Nanobody variants against a bacterial ArsR family regulator

A helical leucine, within reach of all three CDR loops, marked the middle of the nanobody's site on this bacterial ArsR family transcriptional regulator. All structures and binding outcomes described here were computed, and none came from an assay.

Target sequence: MPDDEGHPTVEEMELGPVLAALADPLRRRVVRELAAAPDGTARTCSSFGLPVSKATVTHHFRALREAGLVQQVSRGNSRMATLRRADVEQRFPGLLGIVAAEREK

Starting nanobody: EVQLVESGGGLVQPGGSLTLSCAASGSTFNVFLFAWYRQAPGKKRELVAGIFSNGAGLYMDSVKGRFTISRDNAKNSVYLQMNSLRAEDTAVYYCAALEIRSSEYVEEYWGQGTLVTVSS

A model of the two together, with the target as the first chain:
Amino acid sequence: MPDDEGHPTVEEMELGPVLAALADPLRRRVVRELAAAPDGTARTCSSFGLPVSKATVTHHFRALREAGLVQQVSRGNSRMATLRRADVEQRFPGLLGIVAAEREK
Amino acid sequence: EVQLVESGGGLVQPGGSLTLSCAASGSTFNVFLFAWYRQAPGKKRELVAGIFSNGAGLYMDSVKGRFTISRDNAKNSVYLQMNSLRAEDTAVYYCAALEIRSSEYVEEYWGQGTLVTVSS
Repeated sequence: MPDDEGHPTVEEMELGPVLAALADPLRRRVVRELAAAPDGTARTCSSFGLPVSKATVTHHFRALREAGLVQQVSRGNSRMATLRRADVEQRFPGLLGIVAAEREK
Repeated sequence: EVQLVESGGGLVQPGGSLTLSCAASGSTFNVFLFAWYRQAPGKKRELVAGIFSNGAGLYMDSVKGRFTISRDNAKNSVYLQMNSLRAEDTAVYYCAALEIRSSEYVEEYWGQGTLVTVSS
């Protein structure tokens, strides 16, 4: 069962929703940056510098969270985002490597 | 709109090989992933392998090293080479195409399925 914040279990992750979350180039950039960082890296949503409104940032991270790509937790006054690397690798082996290897133009 | 037709299923002995084909028609320009799924009797449909528009392959652990997905752009076709087949590979195999329609919507197109039976 997903938790109260809409984090699916590994078994609840589906490829369609994951790929829909990755269809947006800003969401792909977030995942790529986290995948390239050390495992367990946690960053605030604002630290990614996405060139969109706060409401749109919130929407992007909700999409990533609900697909199962990112875990969000509260830390003091900020929400932190971390890549669910082990879970995504368990569910879709090799997917993060494909996303991480894609070059920005 | 994309239409998909699978072929190549059949009866094969354990340890044998089989090649599935998926012929795509319609506009595939915006398809970013072709995938093979399978459904065994009484089981949920599960992803087997996928191929991205850049040619990168994605494989579930149960088939990695035994199955290879490939694409022939000239023929607008996707193939699944299945080697070292086992009884647990018995299933109806479905081709799927995932097309980006917007940043919020991926459309899924599905074929009719082709039966693979691995029988000792």

Numbering runs sequentially along each chain, without an antibody scheme. The central leucine was target Leu19, initially surrounded by binder Phe32, Leu33, Phe52, Leu98 and Val106. To one side, CDR2 and nearby framework residues covered a nonpolar patch of target Leu15, Phe92, Pro93, Leu95 and Ile98. To the other, CDR3 reached a polar edge formed by target Asp24, Arg27 and His59. Each mutant was made from the best design so far, the incumbent, and compared with it.

The first mutant, G57T in CDR2, had weaker predicted binding. The glycine had only grazed target Ile98, and the threonine version gave no reliable model of the complex, so the contacts offered little explanation.

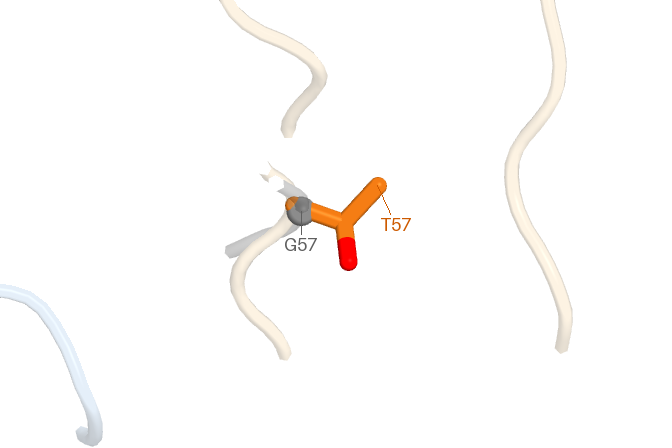
G57T, with the old residue in gray and the new in orange; target residues, blue in these close-ups, are too distant to be drawn here. Dashes in these pictures mark polar contacts in a single prediction; the discussion ignores those that don't recur across predictions.

F52L, also in CDR2, was predicted to destabilize the complex. Phe52 had rested against target Leu19, Leu95 and Ile98. The mutant could not be placed with confidence, but a smaller side chain may have covered this nonpolar surface less well.

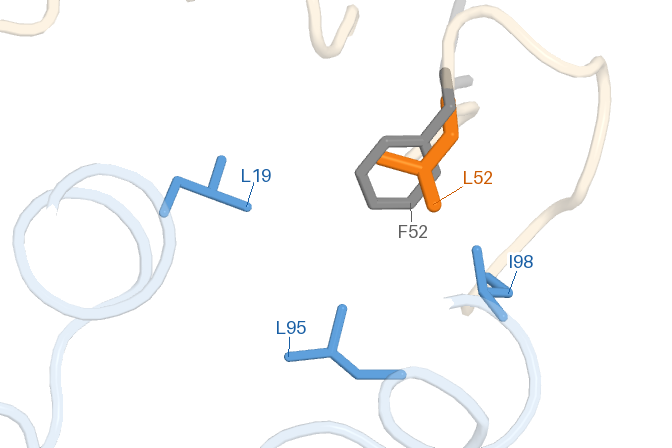
F52L with target Leu19, Leu95 and Ile98.

Pairing G57E with L58V made the nanobody less likely to bind, by the model. Gly57 had been at the fringe of target Ile98, while Leu58 lay on target Gly94 and Leu95. No dependable pose emerged, and the effect of the added charge could not be separated from that of the shortened side chain.

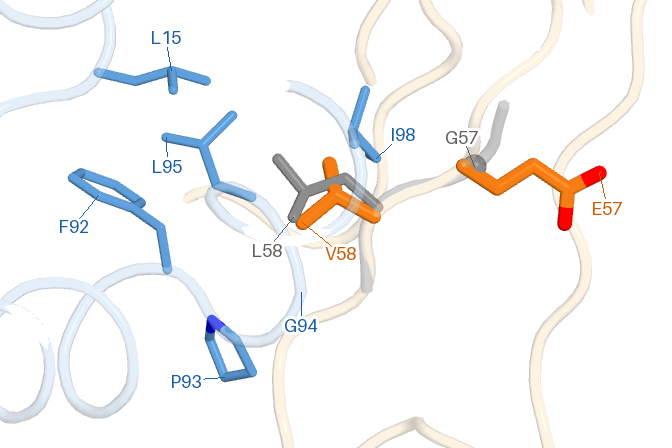
G57E and L58V laid onto the earlier pose, with target residues including Gly94, Leu95 and Ile98.

In CDR3, V106R was predicted to diminish binding. Valine had sat against target Leu19 and Ala20, which offer a long, charged side chain nothing to pair with. That mismatch remained an inference, because the mutant's placement was uncertain.

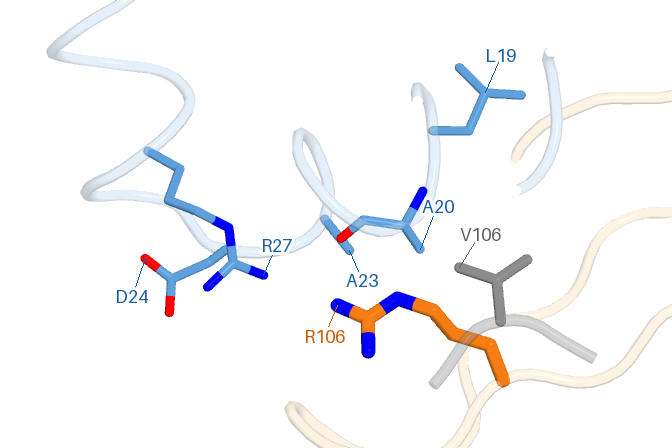
V106R laid onto the earlier pose, near target Leu19, Ala20, Asp24 and Arg27.

With L98Y in CDR3, predicted binding was much stronger, and this mutant became the incumbent. Leucine had reached only target Leu19, whereas tyrosine also lay against Leu15 and Gly16. Glycine leaves an open spot on a helix where a flat ring can approach closely, which probably explained the gain. It came despite binder Leu58 losing target Gly94 and binder Ile100 losing Ala23.

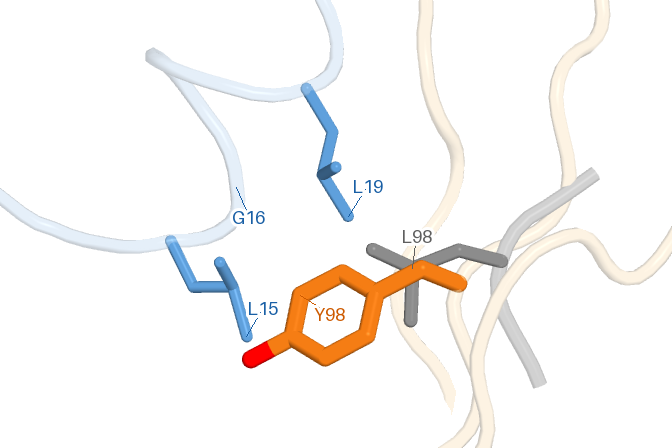
L98Y with target Leu15, Gly16 and Leu19.

The double replacement L33D and Y98T was predicted to destabilize the complex severely. Leu33 in CDR1 had shared target Leu15 and Leu19 with Tyr98, which also covered Gly16. The mutant had no convincing bound arrangement. A carboxylate facing leucines and the loss of the ring were both plausible causes.

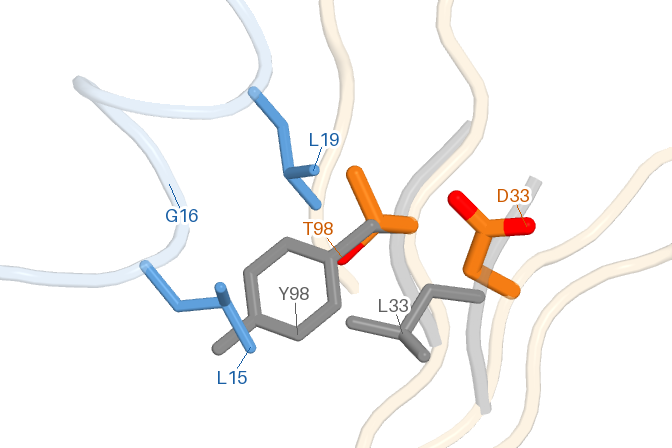
L33D and Y98T laid onto the earlier pose, beside target Leu15, Gly16 and Leu19.

L58Y left the nanobody far less likely to bind, by the model. In the incumbent, Leu58 nestled against target Phe92 and Leu95. Tyrosine may have been too long and rigid for that space, although there was no trustworthy pose in which to check.

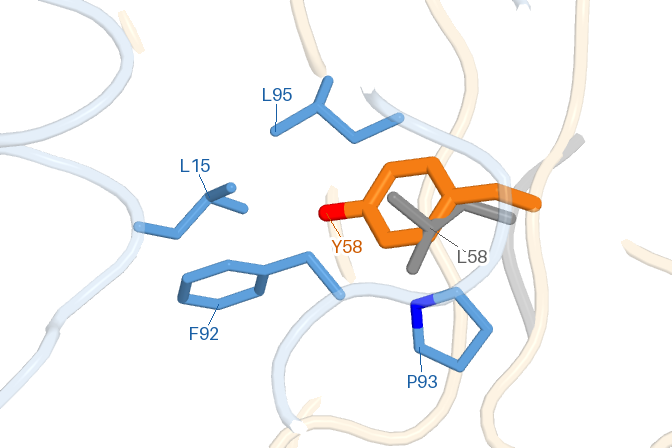
L58Y with target Leu15, Phe92, Pro93 and Leu95.

G57T, now made alongside Tyr98, was predicted to boost binding and was carried forward. Glycine had no persistent target contact in this background, threonine merely brushed target Ile98, and binder Phe52 lost its contact with Leu95. These contacts did not explain the gain. The same replacement had fared worse alongside Leu98, so its effect appeared to depend on the rest of the interface.

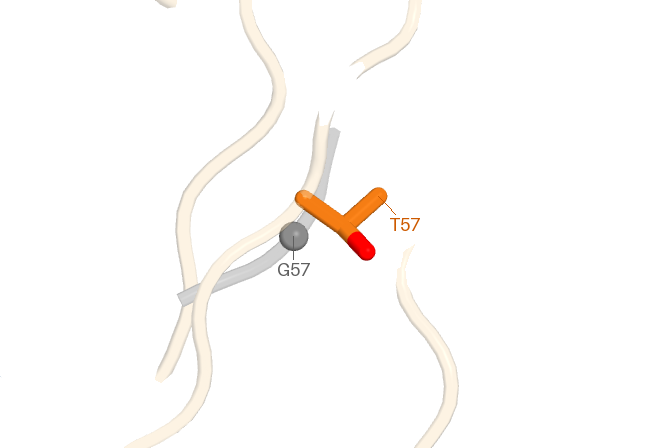
G57T, with no target residue near enough to be shown.

Applied to this new incumbent, F52L gave weaker predicted binding. Leucine kept the ring's contact with target Ile98, and binder Val106 even picked up Leu19, so no lost contact accounted for the result. Phenylalanine had now been preferred in both backgrounds, perhaps for its broader face.

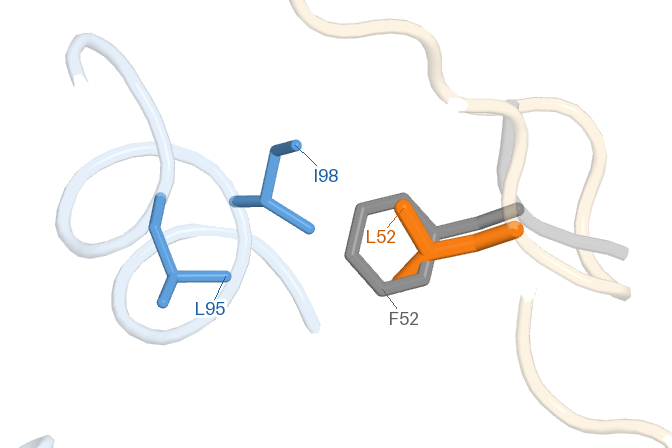
F52L beside target Leu95 and Ile98.

S103G in CDR3 was predicted to diminish binding. Serine had leaned on target Asp24 and made a backbone hydrogen bond to Arg27, while glycine held neither contact steadily. Glycine can form backbone hydrogen bonds too, so the likelier cause was a more flexible loop that no longer stayed in position.

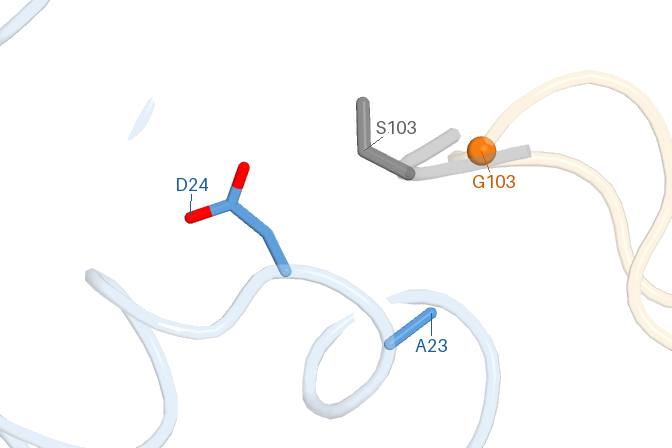
S103G with target Ala23 and Asp24.

Further along CDR3, E108L made binding less likely in the model. Glutamate had just skimmed target Gly16, and leucine found no lasting partner. So marginal a contact explained little, though the replacement may have left a nonpolar group facing solvent.

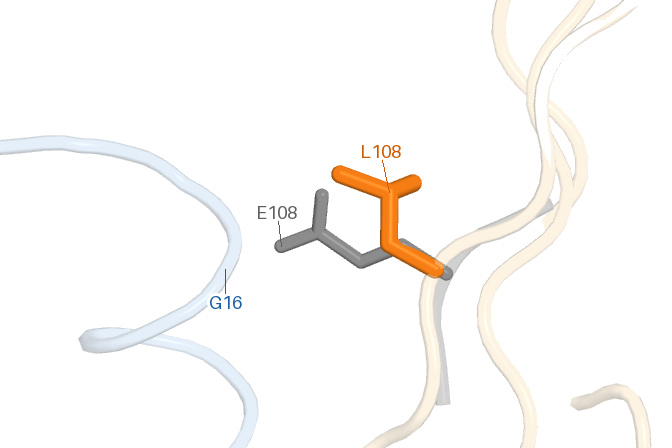
E108L with target Gly16.

Predicted binding was weaker with V106Y. Valine had contacted target Ala20, and tyrosine extended this to Gly16 and Pro17. Binder Phe52 also gained Leu19, and binder Glu104 was no longer close to the like charge of target Asp24. All of that looked favorable, so the contacts did not account for the outcome.

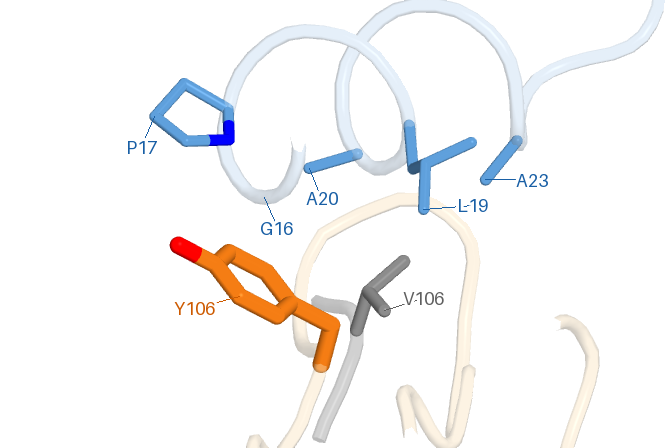
V106Y with target Gly16, Pro17, Leu19, Ala20 and Ala23.

L33W was predicted to diminish binding sharply. Leu33 had sat directly on target Leu19, and the tryptophan mutant could not be positioned reliably. The indole was probably too bulky. Together with the earlier mutant carrying aspartate here, this suggested a place for a medium-sized nonpolar side chain.

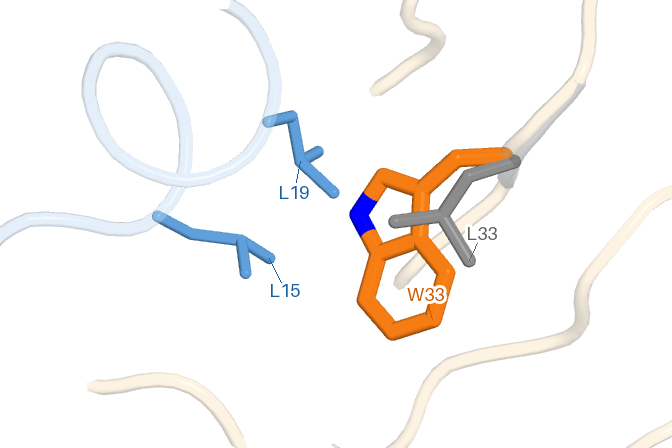
L33W laid onto the earlier pose, with target Leu15 and Leu19.

The V106L mutant was less likely to bind, by the model. Leucine retained target Ala20 and added Leu19, while binder Ile100 regained Ala23, so extra contacts were again a poor guide. Arginine, tyrosine and leucine had all ranked below valine, whose compact, beta-branched shape may have suited the loop better.

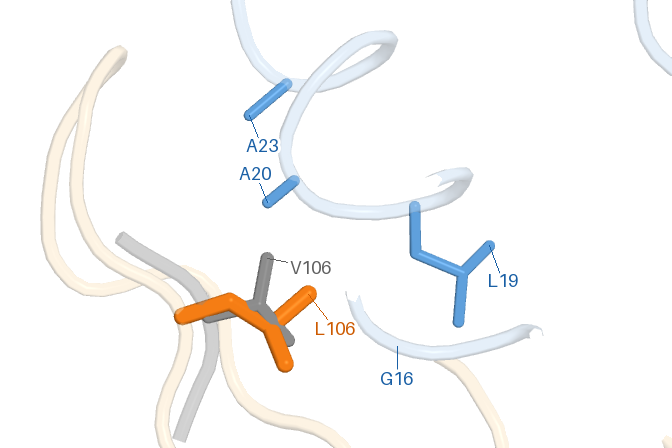
V106L with target Gly16, Leu19, Ala20 and Ala23.

L58T produced much weaker predicted binding. Leu58 by then lay against target Ile98, and no credible complex was obtained with threonine. This smaller, more polar residue had fared badly, as had the larger tyrosine, so the patch seemed to favor leucine's particular size and shape. The earlier double mutant with valine was consistent with that reading.

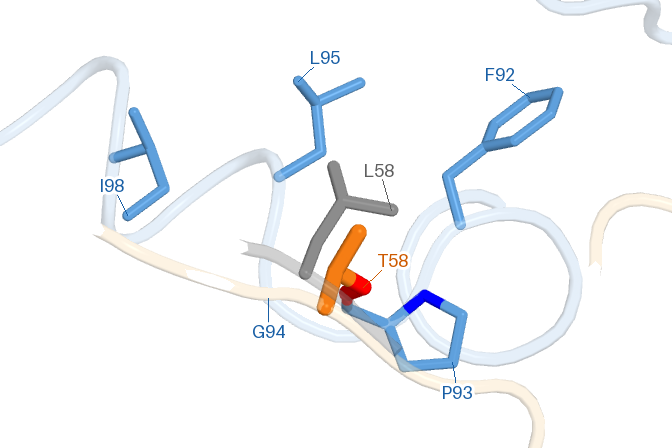
L58T with target Phe92, Pro93, Gly94, Leu95 and Ile98.

Together, Y59F in CDR2 and S103L in CDR3 were predicted to destabilize the complex greatly. Phe59 grazed target Pro93 as tyrosine had, and Leu103 kept both the Asp24 contact and the backbone hydrogen bond to Arg27. The unchanged contacts left the drop unexplained. Either a greasy side chain at the polar edge or the missing tyrosine hydroxyl could have contributed.

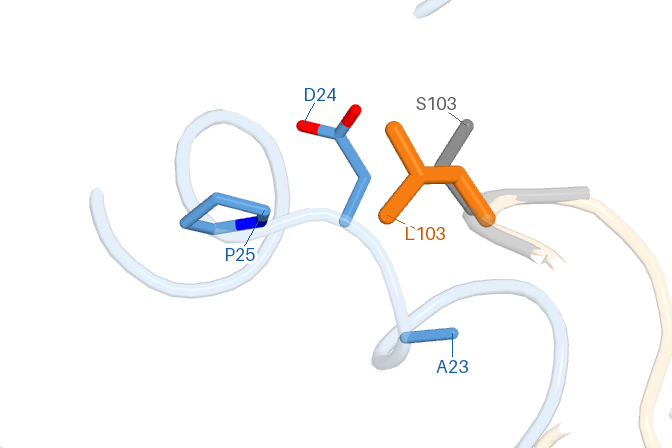
S103L with target Ala23, Asp24 and Pro25.

Combining F32R in CDR1 with E104D in CDR3 was predicted to stabilize the complex greatly, and both replacements were kept. Position 32 traded its contact with target Leu19 for a salt bridge to target Glu102. Asp104 preserved the salt bridge to Arg27 and the hydrogen bond to His59. It gave up glutamate's packing against that histidine, but no longer sat near the negative charge of Asp24. Elsewhere, binder Phe52, Ile100 and Val106 regained target Leu95, Ala23 and Leu19, respectively. Both the new charge pair and the reduced repulsion could have helped, but neither replacement was tested alone.

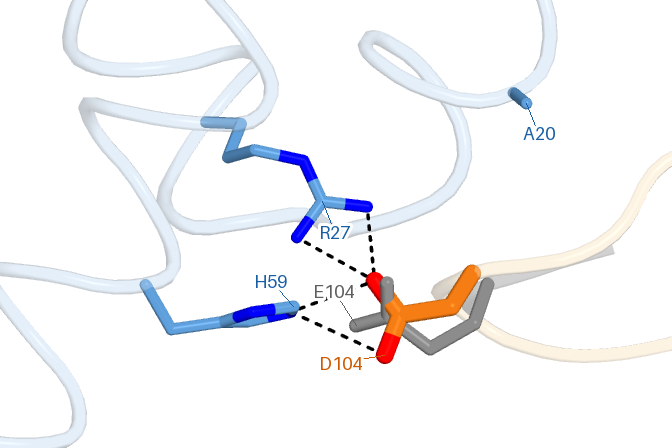
E104D with target Ala20, Arg27 and His59.

That mutant was the best design overall, carrying F32R, G57T, L98Y and E104D. Its predicted binding was far stronger than that of the start, and its interface was modelled with confidence.

Final nanobody: EVQLVESGGGLVQPGGSLTLSCAASGSTFNVRLFAWYRQAPGKKRELVAGIFSNGATLYMDSVKGRFTISRDNAKNSVYLQMNSLRAEDTAVYYCAAYEIRSSDYVEEYWGQGTLVTVSS

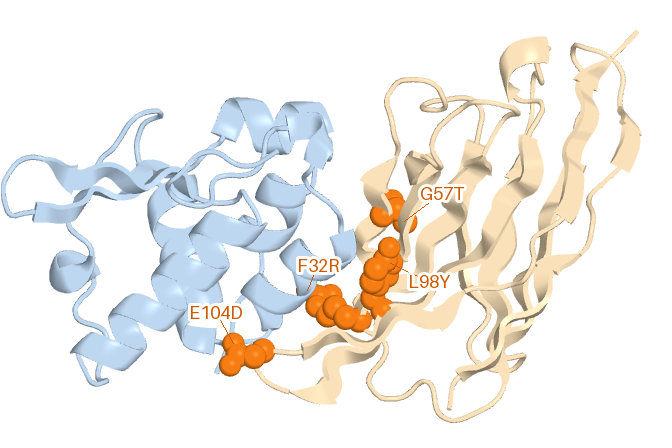
The whole final complex, with the target in pale blue, the binder in pale orange and side chains that differ from the start as orange spheres.

Against this target, the predictions favored a closely fitted nonpolar core. Binder Tyr98 covered target Leu15, Gly16 and Leu19, supported by leucine at 33 and a compact valine at 106. Binder Phe52 and Leu58 covered target Leu95 and Ile98, while framework Leu47 and Met60 met Phe92 and Pro93. Threonine at 57 was favored only once Tyr98 was present.

Around that core, the preferred design matched the target's charges, with binder Arg32 facing Glu102 and the short acid Asp104 facing Arg27 and His59, while Ser103 lay against Asp24. The predictions argued against putting charges on the nonpolar surface, adding bulk at 33 or 106, shrinking Phe52, exchanging Leu58, or placing glycine at 103 or leucine at 108.